The target is a DUF7344 domain-containing protein.

Target sequence: MNSDTTNAEQGSGDGSLPPNEIFDLLLNRRRRHALYFLSRRVGAVSIEELADGIAHREGTKRPDDRERISTGLHHIHLPKLVEAKVVTYDPATERVERLPACERLDPYLELAETDDLVHSPCPK

Starting minibinder sequence: QEHEEEEEALRKLIEILIEFLEAFLNMSKGSDDDEMSEAAEFLKRLIRRARKKLKKLKKKKKQ

A model of the two together, with the target as the first chain:
Amino acid sequence: MNSDTTNAEQGSGDGSLPPNEIFDLLLNRRRRHALYFLSRRVGAVSIEELADGIAHREGTKRPDDRERISTGLHHIHLPKLVEAKVVTYDPATERVERLPACERLDPYLELAETDDLVHSPCPK
Amino acid sequence: QEHEEEEEALRKLIEILIEFLEAFLNMSKGSDDDEMSEAAEFLKRLIRRARKKLKKLKKKKKQ
Repeated sequence: MNSDTTNAEQGSGDGSLPPNEIFDLLLNRRRRHALYFLSRRVGAVSIEELADGIAHREGTKRPDDRERISTGLHHIHLPKLVEAKVVTYDPATERVERLPACERLDPYLELAETDDLVHSPCPK
Repeated sequence: QEHEEEEEALRKLIEILIEFLEAFLNMSKGSDDDEMSEAAEFLKRLIRRARKKLKKLKKKKKQ
């Protein structure tokens, strides 16, 4: 008989997400932009919408940059976010949605987004 | 009282960020890695932003 105590591994997303995991998620600019996009949406979004939103925020002009963003989401960023239990990914619908644990990131995201908006370096 | 809780949470956040930056810099000490450098700069910017926010909270209390 299993007691169903999910002996959640230390620092699972039940309100004790450890700082290293938070920072690993936030150190990548593309992952930050994904999280900003998700924080502004109600409900789940498709990977295509997410990739488009990231491309728009990065100001990318090249057609293949969207493809690279989508590839990185599929292979790098979504696996990390799902493993940290801050989003869900439904492969049947190809949709991503924030989980409640993602709220633990919000104070950091607020600081980071303000910095990302203010830091608009001249390309020259 | 609510401002006190906000202020303490922000101070805690700053402390965590500083500790993480120091550990990160120590681990990357002998490494001349662009990704490590970019990550360190990001952490420094977050700390600056958090300190600015804390400063704003302290100003509101004195008004």

All structures and binding effects described here are inferred by computation, not observed in experiments.

## Step 1: L43A and R49N

Both substitutions fall in binder helix 2, where L43 rests on target F23 and L27, and R49 lies along target L111 and T114 and forms a salt bridge with D115. The modelled interface is likely worse than that of the starting design, which remains the baseline. No reliable bound arrangement emerges; lost nonpolar surface or the lost charge could be responsible.

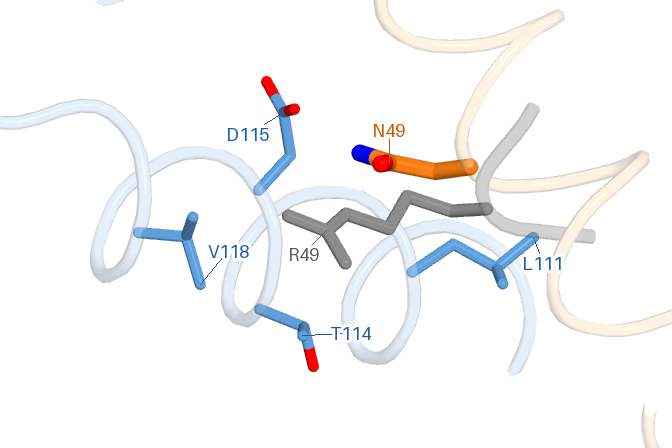
R49N laid onto the earlier pose near target L111, T114 and D115, with the old side chain gray, the new one orange and target residues blue. In every panel, a dashed line is a polar contact in that particular model; the text follows the consensus of the predictions, so the two can differ.

## Step 2: R45K

Binder R45, in helix 2, pairs with target D115 and touches H119. Predicted binding after R45K is tentatively reduced, and the baseline stands. The variant cannot be placed with confidence. Since lysine keeps the charge, arginine's reach or its broader hydrogen-bonding group may matter.

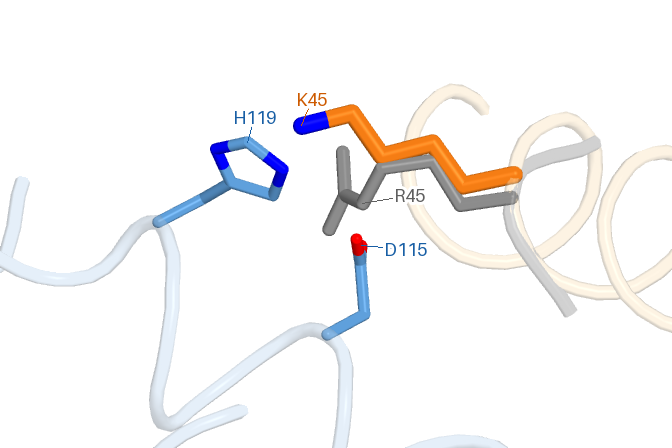
R45K beside target D115 and H119.

## Step 3: L13F, F42K and R49Q

Binder L13, in helix 1, contacts target Y108 and L111. In helix 2, F42 meets target R32 and A112, and R49 pairs with target D115. The combination is predicted to reduce affinity relative to the baseline and is dropped. Its placement is uncertain, though a lysine facing positively charged target R32 is a plausible liability.

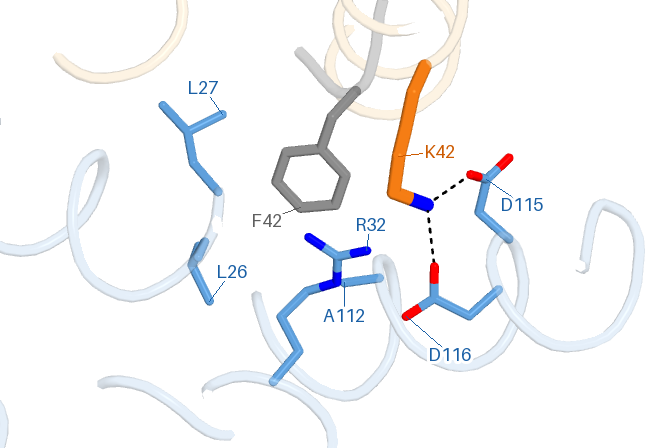
F42K near target L26, L27, R32 and A112.

## Step 4: L13V

This substitution shortens the binder side chain lying against target Y108 and L111. Computed recognition of the target is better, and L13V joins the baseline. V13 retains only target Y108, which binder I16 now also reaches, while binder L43 loses target L27. The smaller residue may let helix 1 settle more comfortably against the tyrosine.

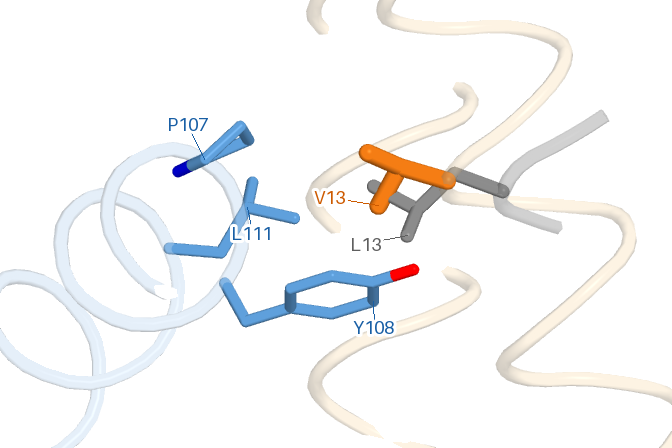
L13V beside target P107, Y108 and L111.

## Step 5: I16N, F24Y and L43A

In binder helix 1, I16 contacts target F23 and Y108, and F24 grazes target L27; binder L43 now has no consistent partner. The modelled interface is likely far worse than the baseline's, so none is kept. No dependable pose results. Losing two aliphatic side chains together may weaken the binding face, but individual effects cannot be separated.

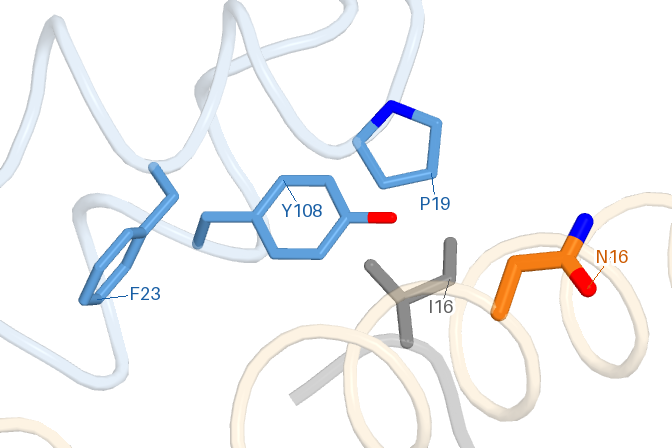
I16N near target P19, F23 and Y108.

## Step 6: F20D, F24P and L46Y

Binder F20, in helix 1, covers target F23 and L27, and binder F24 brushes the latter. L46, in helix 2, sits against target L111, A112 and D115. Predicted binding appears sharply reduced, and the baseline is unchanged. The bound geometry is unresolved. A charge on a nonpolar patch, a proline within a helix and a bulky tyrosine could each contribute.

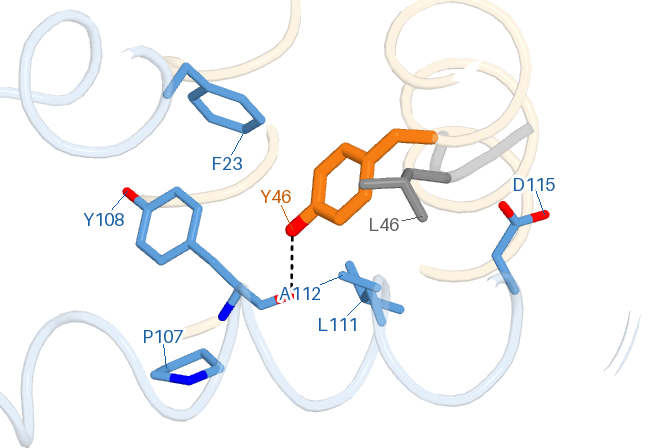
L46Y among target F23, Y108, L111 and A112.

## Step 7: I16N, A40I and R49L

Binder I16 touches target F23 and Y108, R49 bridges to target D115, and A40, in helix 2, makes no lasting contact. Together the substitutions are predicted to enhance affinity, and all enter the baseline.

N16 meets target P19 and hydrogen-bonds to Y108, L49 lies on target T114 and D115, and I40 stays unengaged. Binder F20 gains target N20. The hydrogen bond may offset the cost of burying a polar group, and the salt bridge at position 49 appears dispensable. I16N also occurs in step 5, so a poor combination need not condemn each member.

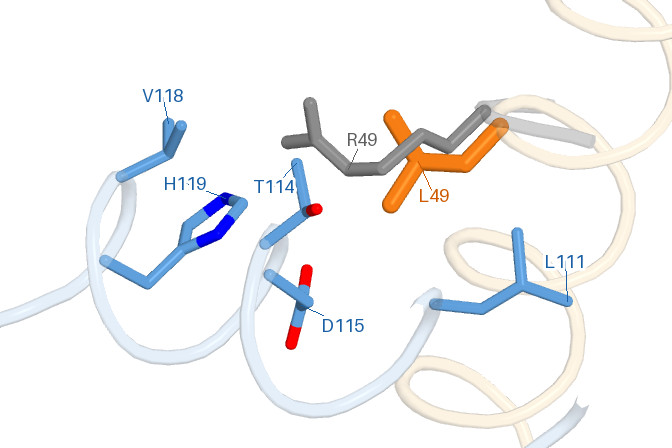
R49L beside target L111, T114 and D115.

## Step 8: F42K and R45K

Binder F42 lies against target L27 and R32, while R45 pairs with target D115 and touches H119. Modelled recognition is much poorer than the baseline's, and both are discarded. No trustworthy pose is found. The result fits steps 2 and 3, suggesting that lysine replaces neither the ring's packing nor arginine's geometry.

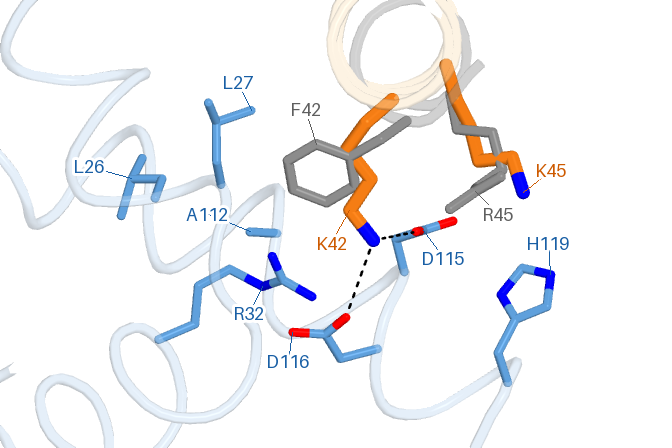
F42K and R45K near target L27, R32, D115 and H119.

## Step 9: F20L, F42W and L43Q

Binder F20 contacts target N20 and F23, F42 contacts target L27 and R32, and L43 touches target F23. The computed interface is likely worse, so the baseline holds. All three new residues reach target F23, as does binder F24; L20 also meets target P19, and W42 target L26 and R32. These contacts do not explain the decline.

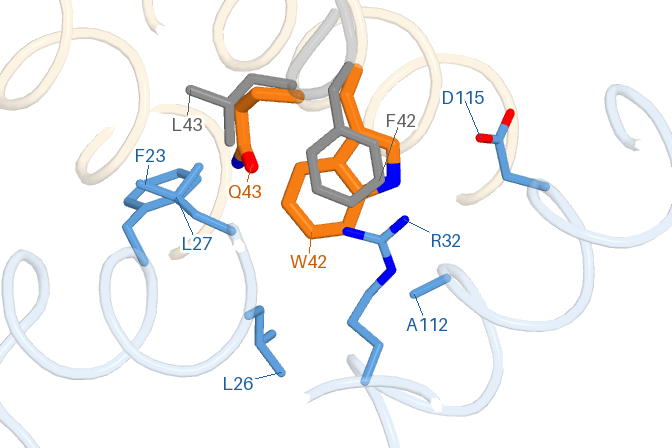
F42W and L43Q near target F23, L26, L27 and R32.

## Step 10: F20D

Aspartate replaces the binder ring resting on target N20 and F23. Binding is tentatively predicted to fall steeply, and the substitution is dropped. D20 touches target P19 and hydrogen-bonds to Y108, which loses its contact with binder V13 and its hydrogen bond with binder N16. Other contacts shift too, suggesting that a charge beside target F23 displaces the binder.

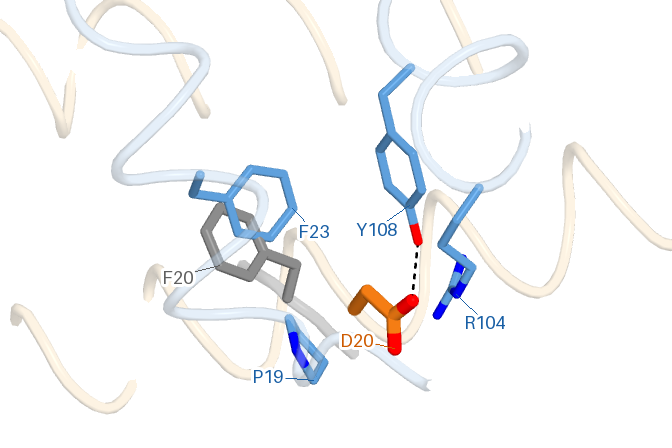
F20D near target P19, F23 and Y108, with the old binder laid onto the new pose.

## Step 11: F20I and L43G

Binder F20 and L43 both touch target F23, and F20 also meets target N20. The pair is predicted to enhance affinity and becomes part of the baseline. I20 spans target P19, N20 and F23; G43 only skims that ring, which binder F24 now contacts. Less bulk may accommodate the ring better, though neither substitution is tested alone.

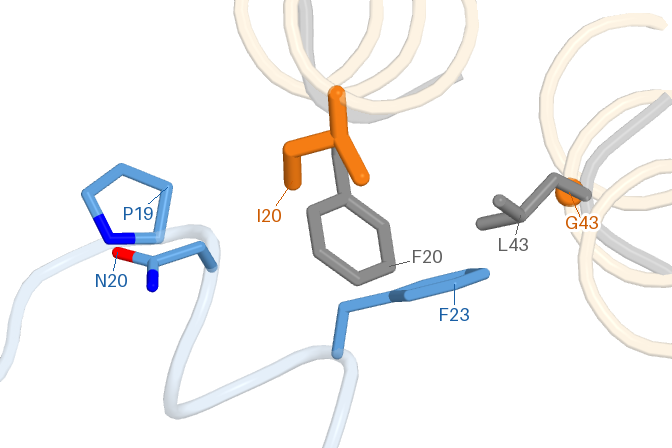
F20I and L43G around target P19, N20 and F23.

## Step 12: L17I, G43L and L49M

Binder L17, in helix 1, spans target F23 and Y108, G43 skims target F23, and L49 covers target L111, T114 and D115. Predicted recognition is poorer, leaving the baseline in place. I17 and M49 keep the same partners, while L43 engages target F23 and L27. Binder F42 trades target F23 for A112, so the restored leucine may crowd its neighbor.

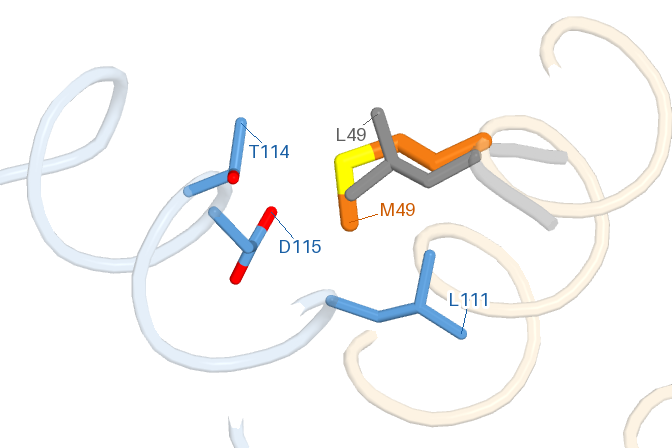
L49M against target L111, T114 and D115.

## Step 13: F24Y and D32P

Binder F24 leans on target F23, while D32, in the binder's connecting loop, has no regular target partner. The modelled interface is likely better than the baseline's, and both carry forward. Y24 keeps the same partner and P32 gains none, so contacts offer no explanation. Proline might stiffen the loop.

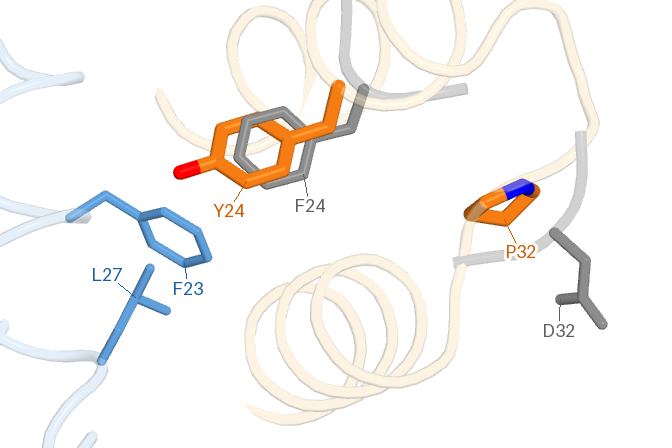
F24Y and D32P, with target F23 and L27.

## Step 14: L17M, Y24F and L49E

Binder L17 touches target F23 and Y108, Y24 touches target F23, and L49 covers target L111, T114 and D115. Computed binding is tentatively reduced, and the baseline stays. M17 and F24 preserve those contacts, but E49 scarcely reaches target L111 and T114 and leaves D115. Repulsion between the two carboxylates is a plausible cause.

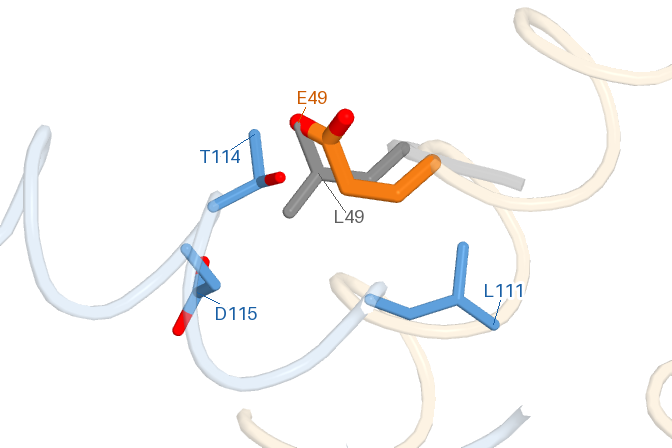
L49E near target L111, T114 and D115.

## Step 15: E38Y and E41G

Neither of these glutamates in binder helix 2 consistently touches the target. The pair is predicted to roughly preserve baseline affinity and is not adopted. Y38 reaches target L27 and hydrogen-bonds to R32, while G41 stays unengaged. The new contacts may add little, or glycine may offset them by loosening the helix.

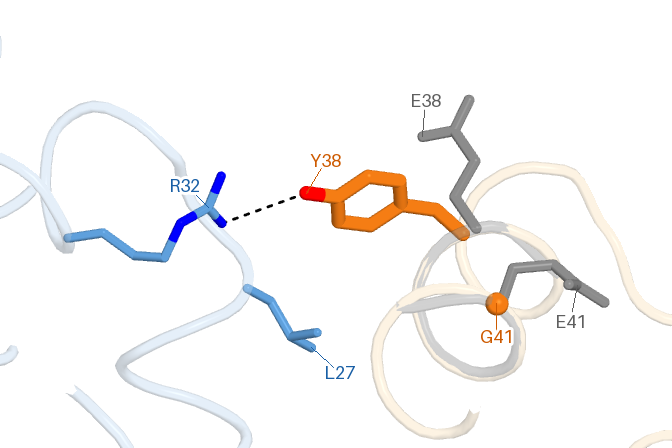
E38Y and E41G, with target L27 and R32.

## Step 16: G43A

This substitution adds a methyl group where binder G43 grazes target F23. Modelled recognition is essentially intact, and the baseline keeps glycine. A43 makes fuller contact with the ring, suggesting room for a small side chain but little benefit from one.

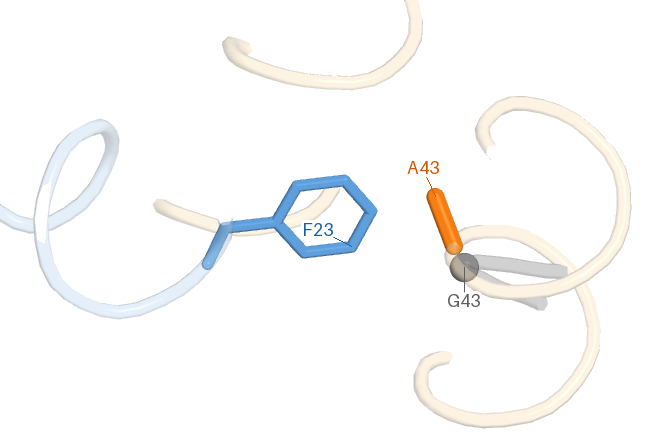
G43A beside target F23.

## Step 17: Q1G, A9L and K61I

Binder Q1 at the N terminus, A9 in helix 1 and K61 in helix 2 all lack stable target contacts. The computed interface is likely better than the baseline's, and all three substitutions are kept. L9 and binder V13 now reach target P107, while G1 and I61 remain unengaged. Extended nonpolar packing is a plausible reason, although A9L is not isolated.

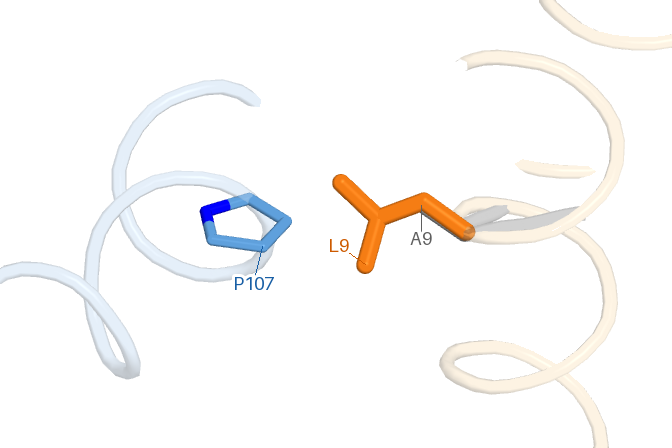
A9L beside target P107, with the old binder laid onto the new pose.

## Step 18: R45Q and L46F

Binder R45 forms a salt bridge with target D115, and L46 nestles against target L111 and A112. Predicted binding appears greatly reduced, so the baseline stands. Q45 exchanges the bridge for contact with target L117. F46 adds target L26, Y108 and L117, while binder V13 loses target P107. The wider contact may reflect crowding, compounded by the missing charge pair.

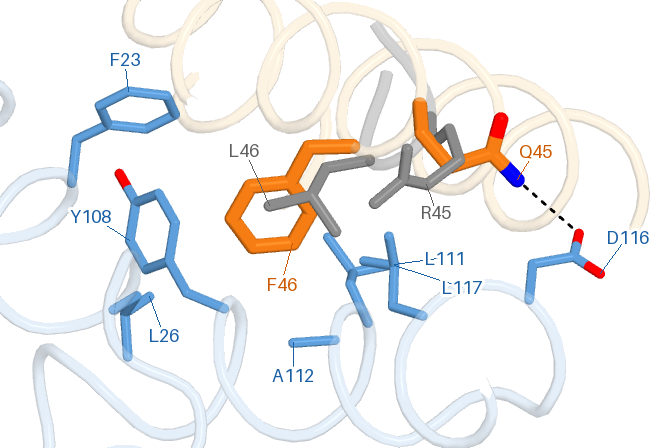
L46F and R45Q among target L26, Y108, L111, A112 and L117.

## Step 19: E38Y

Binder E38, which has no persistent target partner, now changes alone. E38Y is predicted to leave affinity about level with the baseline and is not retained. Y38 again contacts target L27 and hydrogen-bonds to R32. These interactions seem to bring little net benefit, making it unlikely that E41G masks a gain in step 15.

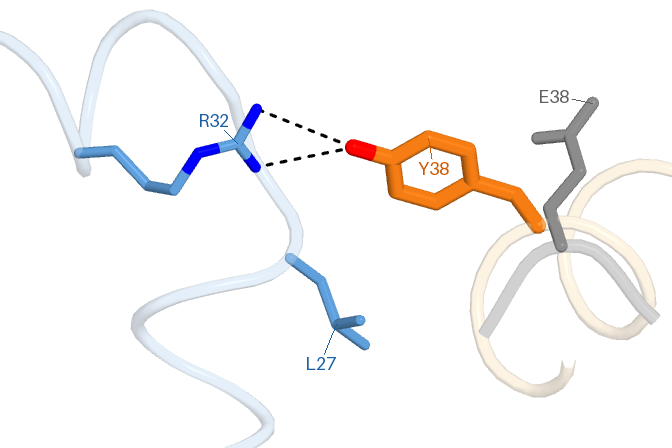
E38Y beside target L27 and R32.

## The resulting design

The best design is the baseline from step 17, predicted to bind far better than the start and modelled with a confident interface. It carries Q1G, A9L, L13V, I16N, F20I, F24Y, D32P, A40I, L43G, R49L and K61I.

Final sequence: GEHEEEEELLRKVIENLIEILEAYLNMSKGSPDDEMSEAIEFGKRLIRLARKKLKKLKKKIKQ

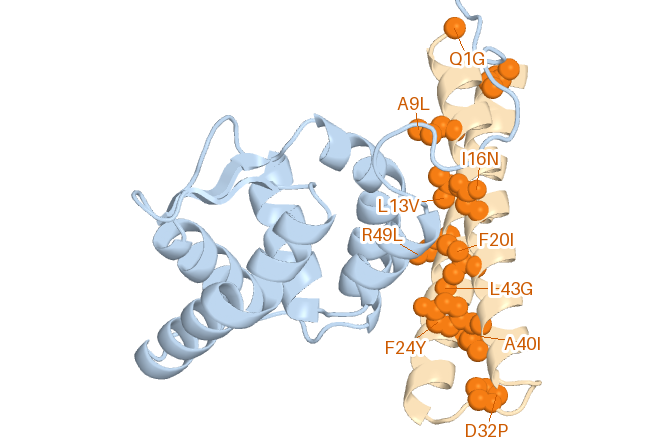
The whole final complex, with the target pale blue, the binder pale orange and side chains that differ from the start as orange spheres.

## What the predictions favor

On binder helix 1, the predictions favor a largely nonpolar face. L9 and V13 cover target P107, V13 and L17 meet target Y108, and L17, I20 and Y24 gather around target F23. Binder N16 supplies a hydrogen bond to target Y108.

On helix 2, they favor phenylalanine at 42 against target F23, L26, L27 and R32, glycine or alanine at 43, and leucines at 46 and 49 around target L111. Binder R45 pairs with target D115. Binder A39 and A50 touch target L27 and L111 respectively, and binder K53 bridges to target E110, though these three are never varied.

The clearest things to avoid in the binder are aspartate at 20 and lysine at 45, each tested alone. Combinations also argue, less directly, against lysine at 42, aromatics at 46 and glutamate at 49. Among retained substitutions only L13V is isolated, so the others are best carried as groups. Overall, the predictions favor well-fitted nonpolar side chains with a few matched polar partners over added bulk or extra contacts alone.